Antibody Fv designs against a Clostridium ATP-cone domain-containing protein

The target is an ATP-cone domain-containing protein from Clostridium: MNIIKKTGRIEEFQTSKIRQSLLSASQEATEPLSDAELKLIEKEINNILSKLNKTETSSYEVFAICLNVLKELGFKAICKSYLEGSISF

The starting Fv, with heavy (HC) and light (LC) chains each numbered sequentially: VH: EVQLVESGGGLVQPGGSLKLSCAASGFTFSRYHINWVRQAPGKGLEWVARIFLLSDPDDTYYADSVKDRFTISRDDSKNTAYLQMNNLKTEDTAVYYCARGLGPGGREIKYWGQGTLVTVSS VL: QTVVTQEPSLTVSPGGTVTLTCGSSTGAVTTGNFANWVQQKPGQAPRGLIGSTNNRFSGTPARFSGSLLGGKAALTLSGVQPEDEAEYYCLLRDNDIWVFGGGTKLTVL

Here is the predicted structure of the unmutated complex.
Amino acid sequence: MNIIKKTGRIEEFQTSKIRQSLLSASQEATEPLSDAELKLIEKEINNILSKLNKTETSSYEVFAICLNVLKELGFKAICKSYLEGSISF
Amino acid sequence: EVQLVESGGGLVQPGGSLKLSCAASGFTFSRYHINWVRQAPGKGLEWVARIFLLSDPDDTYYADSVKDRFTISRDDSKNTAYLQMNNLKTEDTAVYYCARGLGPGGREIKYWGQGTLVTVSS
Amino acid sequence: QTVVTQEPSLTVSPGGTVTLTCGSSTGAVTTGNFANWVQQKPGQAPRGLIGSTNNRFSGTPARFSGSLLGGKAALTLSGVQPEDEAEYYCLLRDNDIWVFGGGTKLTVL
């Protein structure tokens, strides 16, 4: 699956970049995600992406999916940190 | 209302096996982590195991005291969690509680069942 | 192995204030340990009161509060009632393993 970056550049989607962003947000929120919690979040994100039945996504779509997963799993402080750290409009 | 009902406790000899069940109702079972906690007679609480929501064997965690002897599992279609206990020892004698967190994240333990007694004795 | 330490027993007069503490053998307790407080009355199942250090669960009386104090998790009861006589367990997360303290028996006299 390919991802369209905020700059308009297209590249292969890599889950490792999501993991690092989530870990950073969790540490900034002082509520560090464990390995098991990161695995759970990645499973939920991949489940949502597979249901979209698409070969391409965007940084904005992945960001929205990440926020929704964090909210639904009850990681409110991490969700806020992830939002604040990622918005650069 | 959130309800957790444990069953399957009883008397067993050392080296024996038991499988405990935790029947859940009043919430969307598949969206929550499930814990087992035990309490030996006259003693404090001891966390035993946890299984994450939407889990497979790699999403299970155990206290060192039961690792490799106990297996936690779940069947979301039956709203039930299980604790398979093998090679039981007298120190495994306890009331076993099933417990659930406040939310899906699994960082709290709020709701408890009434417990089921396991007695391991010759 | 992580050991979680609580006062074995405390006594408080009705209407008084008492603070229970919860320390870890691995270092200072932080928000990253997600401290939980659990109440158990004689002959009853445990009941969750507070999670994630200071999050009072719905149904927990307002006289219960959670905090971090001097590198420990703390449960403070202000205006203690006779029905608060119980055993109180602290629960800390260390990575993906949870550890209970030995419990504090609170006597209300």
């Amino acid at each position: 699956m390919n991802i369209i970056k905020k700059t308009g550049r297209i590249e292969e989607f890599q889950t490792s970049k999501i993991r690092q962003s989530l870990l950073s947000a969790s540490q900034e929120a002082t509520e560090p995600l464990s390995d098991a919690e990161l695995k759970l979040i990645e499973k939920e994100i991949n489940n949502i992406l597979s249901k979209l039945n698409k070969t391409e996504t965007s940084s904005y779509e992945v960001f929205a999916i990440c926020l929704n997963v964090l909210k639904e799993l009850g990681f409110k402080a991490i969700c806020k940190s992830y939002l604040e750290g990622s918005i650069s409009f | 209302e959130v309800q957790l009902v444990e069953s399957g406790g009883g008397l067993v000899q050392p080296g024996g096996s038991l499988k405990l069940s935790c029947a859940a109702s009043g919430f969307t079972f598949s969206r929550y982590h499930i814990n087992w906690v035990r309490q030996a007679p006259g003693k404090g609480l001891e966390w035993v195991a946890r299984i994450f929501l939407l889990s497979d064997p790699d999403d299970t965690y155990y206290a060192d005291s039961v690792k490799d002897r106990f297996t936690i599992s779940r069947d979301d279609s039956k709203n039930t969690a299980y604790l398979q206990m093998n090679n039981l020892k007298t120190e495994d004698t306890a009331v076993y509680y099933c417990a659930r967190g406040l939310g899906p994240g699994g960082r709290e333990i709020k709701y408890w069942g009434q417990g089921t007694l396991v007695t391991v004795s010759s | 192995q992580t050991v979680v330490t609580q006062e074995p027993s405390l006594t408080v007069s009705p209407g008084g204030t008492v603070t229970l503490t919860c320390g870890s053998s691995t270092g200072a307790v932080t928000t990253g340990n997600f401290a939980n407080w659990v109440q158990q009355k004689p002959g009853q199942a445990p009941r969750g009161l507070i999670g994630s250090t200071n999050n009072r669960f719905s149904g927990t009386p307002a006289r219960f509060s959670g905090s971090l104090l001097g590198g420990k998790a703390a449960l403070t009861l202000s205006g203690v009632q006779p029905e608060d006589e119980a055993e109180y367990y602290c629960l800390l997360r260390d990575n993906d393993i949870w550890v209970f303290g030995g419990g504090t028996k609170l006597t209300v006299l």

Every structure here is a prediction, and every binding outcome is inferred from those structures rather than measured.

1. LC threonine 31 to serine in CDR-L1, with LC aspartate 96 to isoleucine in CDR-L3, is predicted to bind worse than the starting design, which remains the current lead. LC Thr31 hydrogen-bonds to the side chain and backbone of target Thr30, while LC Asp96 hydrogen-bonds to target Ser34 and rests against Ala36. Isoleucine cannot make that side-chain bond, but the mutant has no reliable modelled pose and either mutation could be responsible.

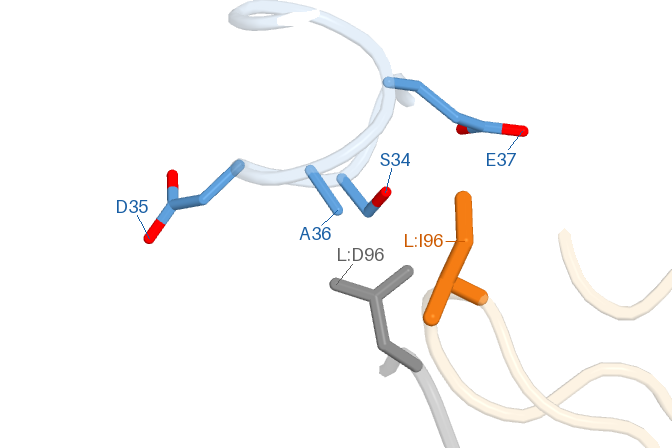
LC aspartate 96 to isoleucine near target Ser34 and Ala36, with the old side chain gray, the new one orange and target residues blue. These views use one predicted model apiece and draw its polar contacts as dashes; some don't hold up in repeat predictions, and the text doesn't count them.

2. HC leucine 53 to glycine in CDR-H2 and HC glycine 105 to arginine in CDR-H3 give a poorer predicted binder. In the current lead, HC Leu53 lies against target Leu40 on a helix, and the HC Gly105 backbone hydrogen-bonds to that of target Leu73. The mutant cannot be placed with confidence. Lost hydrophobic contact and crowding of a close backbone approach are both plausible causes.

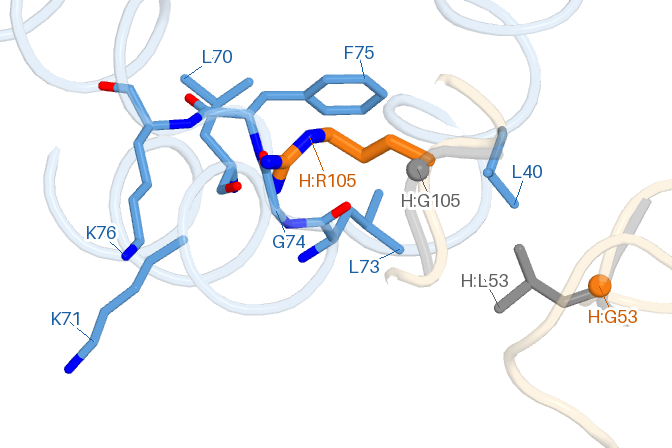
HC glycine 105 to arginine and leucine 53 to glycine, overlaid on the earlier pose near target Leu40 and Leu73.

3. With HC leucine 53 to methionine and HC arginine 107 to valine in CDR-H3, predicted binding is weaker. HC Arg107 forms salt bridges with target Glu31 and Glu37, hydrogen-bonds to the backbone of Glu31 and Pro32, and leans on Phe75. Valine has neither the charge nor the reach for this, making it the likelier cause, although the mutant's pose is uncertain and methionine may contribute.

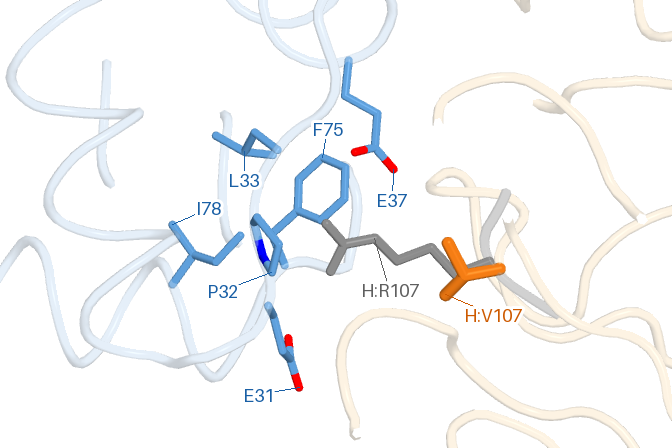
HC arginine 107 to valine, overlaid on the earlier pose near target Glu31, Glu37 and Phe75.

4. HC isoleucine 34 to methionine in CDR-H1, with HC leucine 53 to proline, is predicted to bind better and becomes the current lead. HC Pro53 keeps the contact with target Leu40, while HC position 34 makes no consistent target contact before or after. HC Arg107 loses its bond to the target Glu31 backbone. The contacts do not explain the gain; proline might stiffen the loop, or methionine might adjust packing within the antibody.

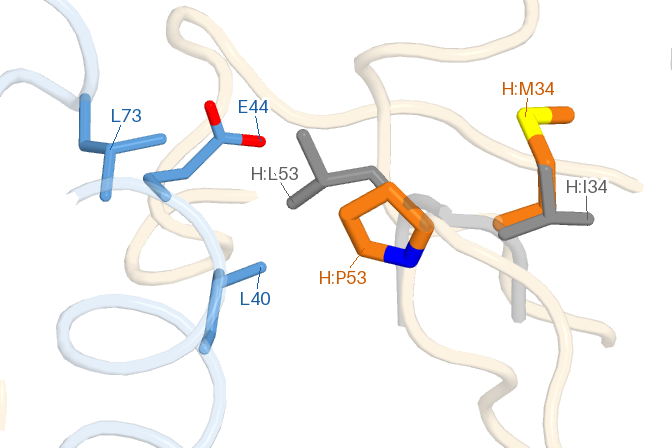
HC leucine 53 to proline and isoleucine 34 to methionine, with target Leu40, Glu44 and Leu73.

5. HC proline 104 to glutamate in CDR-H3, with LC phenylalanine 34 to tyrosine in CDR-L1, is predicted to be severely damaging. HC Pro104 sits against target Leu73, and LC Phe34 against target Glu31. The mutations add a charge and a hydroxyl to previously nonpolar side chains, but no dependable pose emerges to show which is at fault.

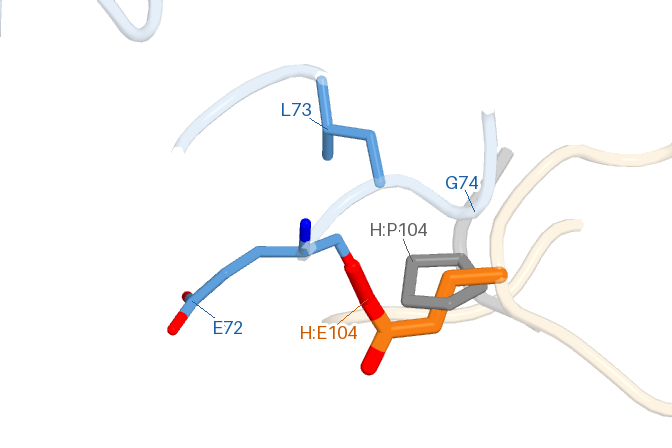
HC proline 104 to glutamate beside target Glu72, Leu73 and Gly74.

6. Predicted binding is much weaker with HC arginine 107 to histidine and LC threonine 31 to asparagine. The mutant's placement is unresolved. Histidine is shorter than arginine and mostly neutral, so it probably cannot bridge target Glu31 and Glu37. Asparagine can form hydrogen bonds, but may not reproduce the fit of LC Thr31 to target Thr30.

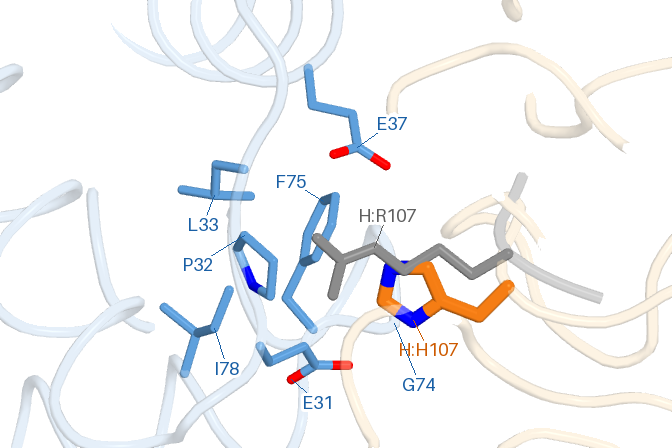
HC arginine 107 to histidine among target Glu31, Pro32, Glu37 and Phe75.

7. HC glycine 105 to leucine and HC arginine 107 to methionine are predicted to diminish binding sharply. Methionine could in principle still lie against target Phe75, but cannot pair with the glutamates. Leucine adds bulk where the loop meets the target Leu73 backbone. Both explanations are inferences, since the modelled complex is unreliable.

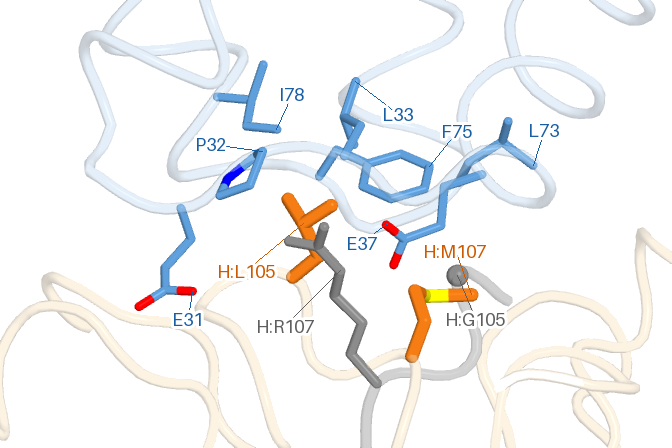
HC arginine 107 to methionine and glycine 105 to leucine, with target Glu31, Glu37, Leu73 and Phe75.

8. LC arginine 93 to isoleucine, alone in CDR-L3, is predicted to bind worse. LC Arg93 forms a salt bridge with target Glu37, and the mutant finds no convincing pose. This isolated mutation suggests that Glu37 favors a positive partner from the light chain even when HC Arg107 is available.

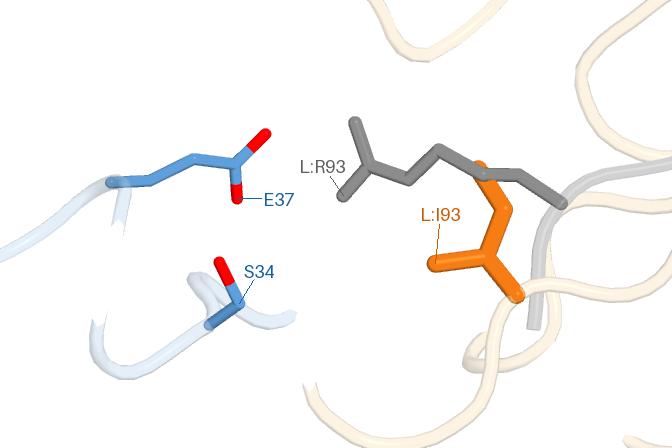
LC arginine 93 to isoleucine near target Ser34 and Glu37.

9. HC arginine 31 to serine in CDR-H1, with HC proline 104 to leucine, makes a far poorer predicted binder. In the current lead, HC Arg31 only grazes target Glu72 and Leu73, while HC Pro104 rests on Leu73. These modest contacts hardly explain so large a loss, and the mutant's pose is uncertain. Removing positive charge near an acidic surface or reshaping CDR-H3 may matter.

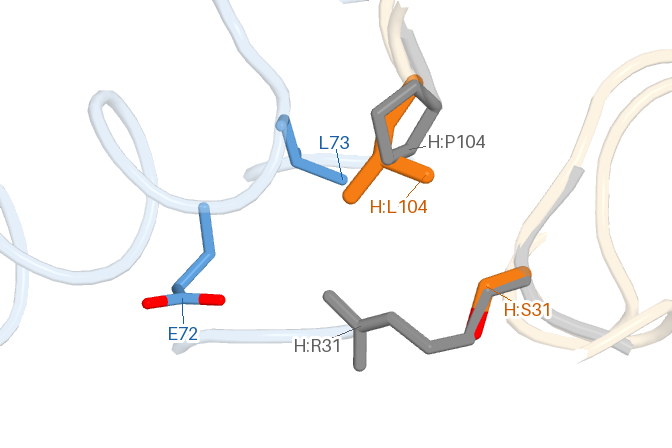
HC proline 104 to leucine and arginine 31 to serine, overlaid on the earlier pose near target Glu72 and Leu73.

10. HC arginine 107 to glycine, with LC aspartate 96 to tyrosine, is predicted to bind far worse. Glycine removes the whole side chain that reaches target Glu31, Pro32, Glu37 and Phe75, and tyrosine puts a large ring where aspartate bonds to target Ser34. No trustworthy pose results. Every replacement of HC Arg107 so far accompanies a predicted loss, though always alongside another mutation.

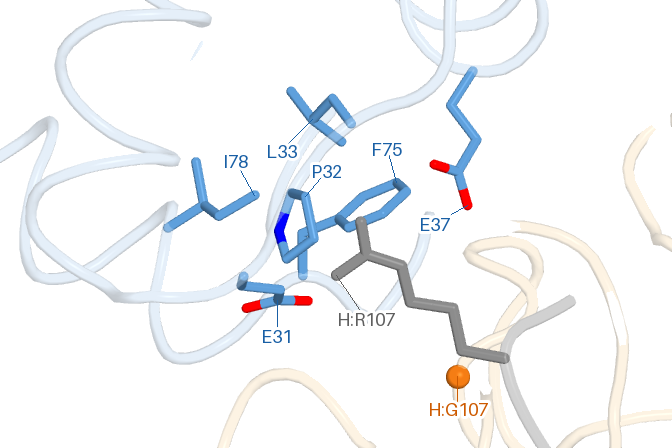
HC arginine 107 to glycine, with target Glu31, Pro32, Glu37 and Phe75.

11. HC leucine 54 to tyrosine in CDR-H2 is predicted to boost binding greatly, and this mutant becomes the current lead. Leucine only skims target Leu40, Lys43 and Glu44, whereas tyrosine lies against Leu40 and Glu44 and hydrogen-bonds to the latter. HC Arg107 also regains its bond to the target Glu31 backbone. A ring with a polar tip seems suited to this partly hydrophobic, partly charged helix face, though removing leucine may itself help.

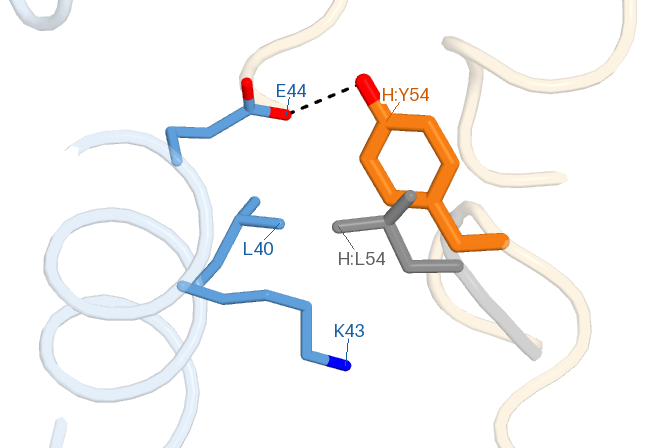
HC leucine 54 to tyrosine beside target Leu40, Lys43 and Glu44.

12. HC histidine 33 to valine in CDR-H1, with LC phenylalanine 34 to leucine, is predicted to be advantageous, and both mutations pass into the current lead. Valine gives up a marginal contact with target Leu40, while leucine maintains the contact with target Glu31. Elsewhere, HC Arg31 switches its salt bridge from target Glu72 to Glu44, HC Asp59 gains one with target Lys39, and LC Arg93 bonds to the target Pro32 backbone. The benefit may come from this resettling, and neither mutation can be credited alone.

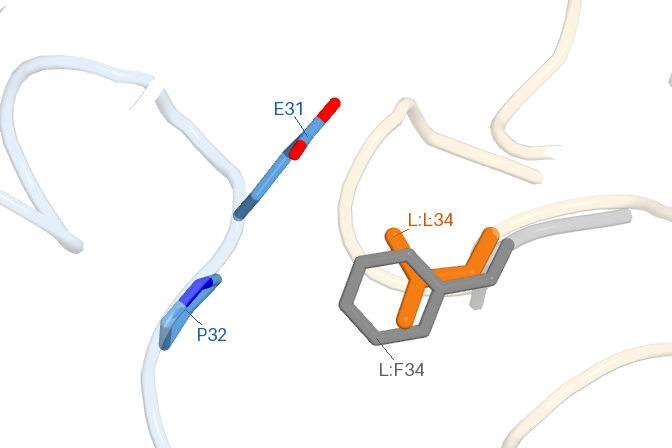
LC phenylalanine 34 to leucine beside target Glu31 and Pro32.

13. HC tyrosine 54 to glycine leaves predicted binding about the same, and the current lead keeps tyrosine. The ring's packing against target Leu40, Lys43 and Glu44 and its bond to Glu44 give way to a faint contact with Lys43. HC Asp59 also loses its salt bridge to target Lys39. The contacts do not explain this tolerance. The earlier gain may owe much to removing leucine, or the intervening mutations may make tyrosine dispensable.

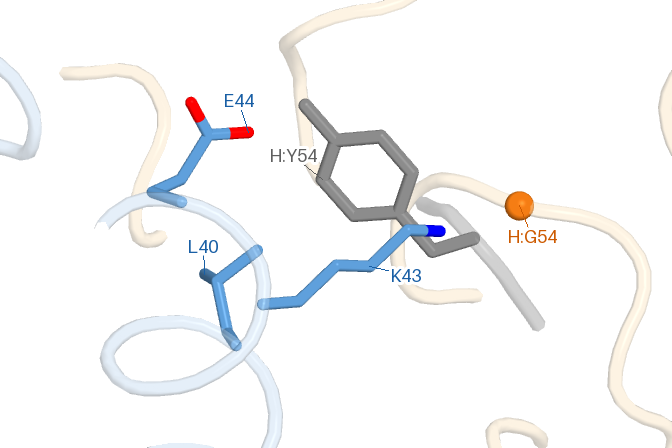
HC tyrosine 54 to glycine, with target Leu40, Lys43 and Glu44.

14. LC threonine 31 to glutamate and LC leucine 34 to tyrosine make predicted binding far weaker. LC Glu31 loses threonine's bonds to target Thr30 and only brushes Lys76 and Ala77. LC Tyr34 hydrogen-bonds to target Glu31 and the backbone of Lys76 and Ala77, and also contacts Phe75. Meanwhile, LC Gly32, HC Arg107 and LC Arg93 lose their bonds to the backbone of target Thr30, Glu31 and Pro32, respectively. The new contacts apparently cannot compensate for disturbing the hold on this loop.

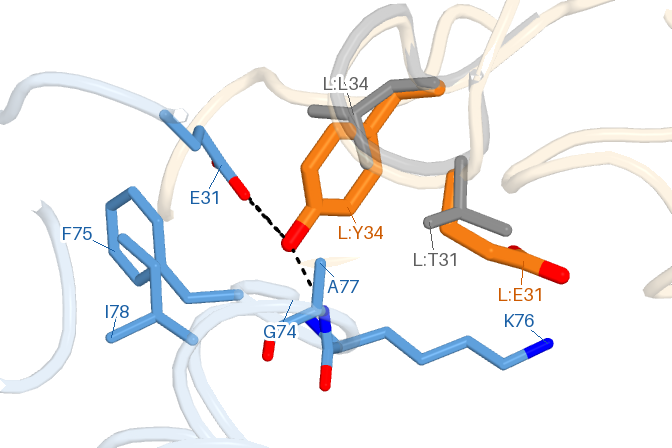
LC leucine 34 to tyrosine and threonine 31 to glutamate near target Glu31, Phe75, Lys76 and Ala77, with the old binder overlaid on the new pose.

15. HC proline 53 to methionine, with LC leucine 34 to tyrosine, is a poorer predicted binder. Methionine still meets target Leu40, and tyrosine adds bonds to the backbone of target Glu31 and Pro32. However, LC Gly32 and LC Arg93 again lose their bonds to the target loop, and HC Phe52 loses contact with target Glu37. The recurrence suggests that tyrosine displaces its neighbors, although losing proline may also count.

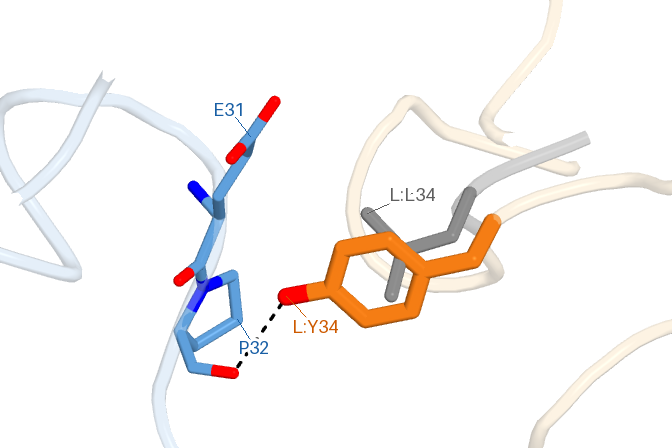
LC leucine 34 to tyrosine beside target Glu31 and Pro32.

16. HC proline 104 to glutamate, now alone, is predicted to be tolerated, with little change, and is not carried forward. Glutamate keeps the contact with target Leu73 and adds packing and a backbone hydrogen bond with Glu72, whose like charge may offset the benefit. This points toward LC Tyr34 as the problem in mutant 5, though the backgrounds differ.

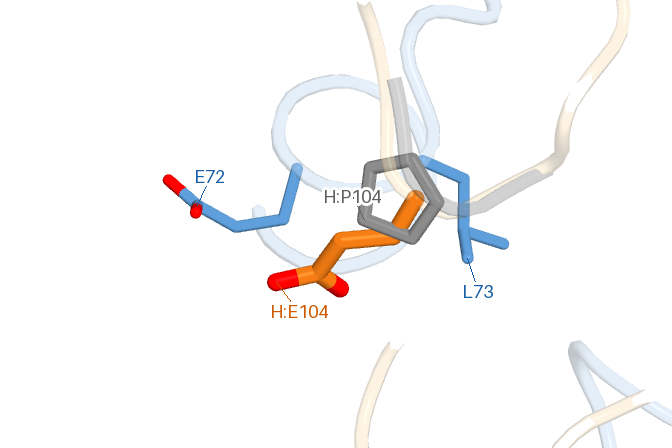
HC proline 104 to glutamate next to target Glu72 and Leu73.

17. HC phenylalanine 52 to lysine in CDR-H2, with LC arginine 93 to tyrosine, is predicted to be highly damaging. HC Phe52 covers target Ala36, Glu37 and Leu40, while LC Arg93 engages target Glu37 and the Pro32 backbone. The mutant has no credible pose. Lysine probably suits the largely nonpolar patch poorly, and tyrosine cannot replace the salt bridge.

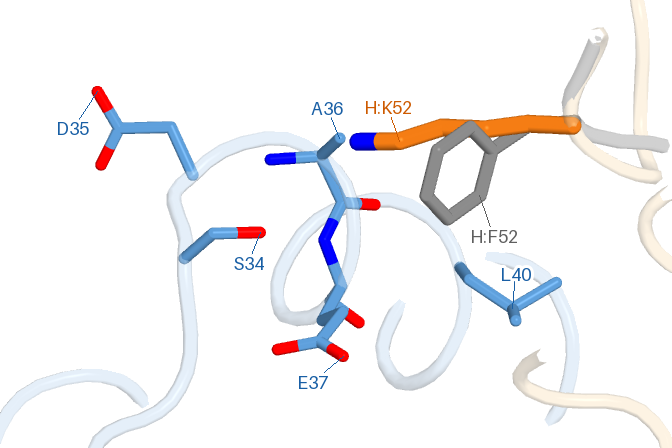
HC phenylalanine 52 to lysine, overlaid on the earlier pose near target Ala36, Glu37 and Leu40.

18. With LC aspartate 96 to leucine, predicted binding is essentially unchanged, and the current lead stands. Leucine rests against target Ser34 instead of hydrogen-bonding to it. HC Arg31 gains a salt bridge with target Glu72, while HC Phe52 loses contact with target Leu40, and HC Arg107 and LC Thr31 lose bonds to the backbone of target Glu31 and Thr30, respectively. The bond to target Ser34 therefore appears dispensable.

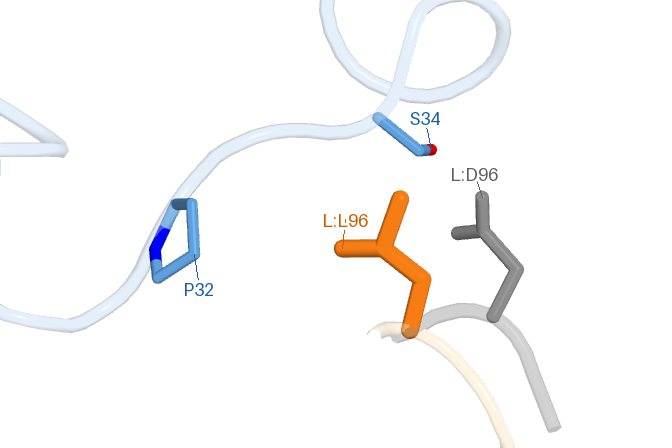
LC aspartate 96 to leucine near target Pro32 and Ser34, with the old binder overlaid on the new pose.

The best design overall is mutant 12, which has a confidently modelled interface and is predicted to bind far better than the start. It carries HC Val33, Met34, Pro53 and Tyr54, together with LC Leu34: VH: EVQLVESGGGLVQPGGSLKLSCAASGFTFSRYVMNWVRQAPGKGLEWVARIFPYSDPDDTYYADSVKDRFTISRDDSKNTAYLQMNNLKTEDTAVYYCARGLGPGGREIKYWGQGTLVTVSS VL: QTVVTQEPSLTVSPGGTVTLTCGSSTGAVTTGNLANWVQQKPGQAPRGLIGSTNNRFSGTPARFSGSLLGGKAALTLSGVQPEDEAEYYCLLRDNDIWVFGGGTKLTVL

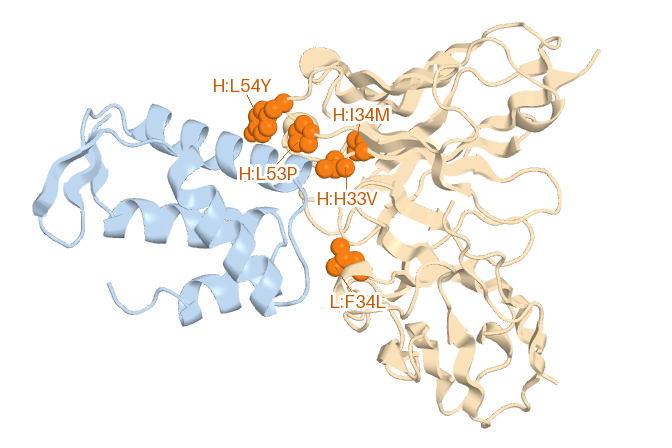
The final complex, with the target pale blue, the binder pale orange and side chains that differ from the start as orange spheres.

The predictions favor long, positive side chains facing target Glu31 and Glu37, supplied by HC Arg107 and LC Arg93, of which only the latter is tested alone. They also favor preserving hydrogen bonds to the target backbone from Thr30 to Pro32, made by those arginines, LC Thr31 and LC Gly32. Beside them, LC position 34 appears best kept nonpolar, as leucine or phenylalanine.

Along the target helix, the favored arrangement covers Ala36 and Leu40 with HC Phe52, Pro53 and framework Tyr61. Complementary charges flank it, with HC Asp59 facing target Lys39 and Lys43, and HC Arg31 facing target Glu44. At target Leu73, HC Gly105 supplies a backbone bond and is probably best left small.

There is predicted latitude for tyrosine or glycine at HC position 54, proline or glutamate at HC position 104, and aspartate or leucine at LC position 96. The predictions argue against leucine at HC position 54, against removing either central arginine and, on evidence from paired mutations, against tyrosine at LC position 34, where new contacts appear to cost existing bonds to the target loop.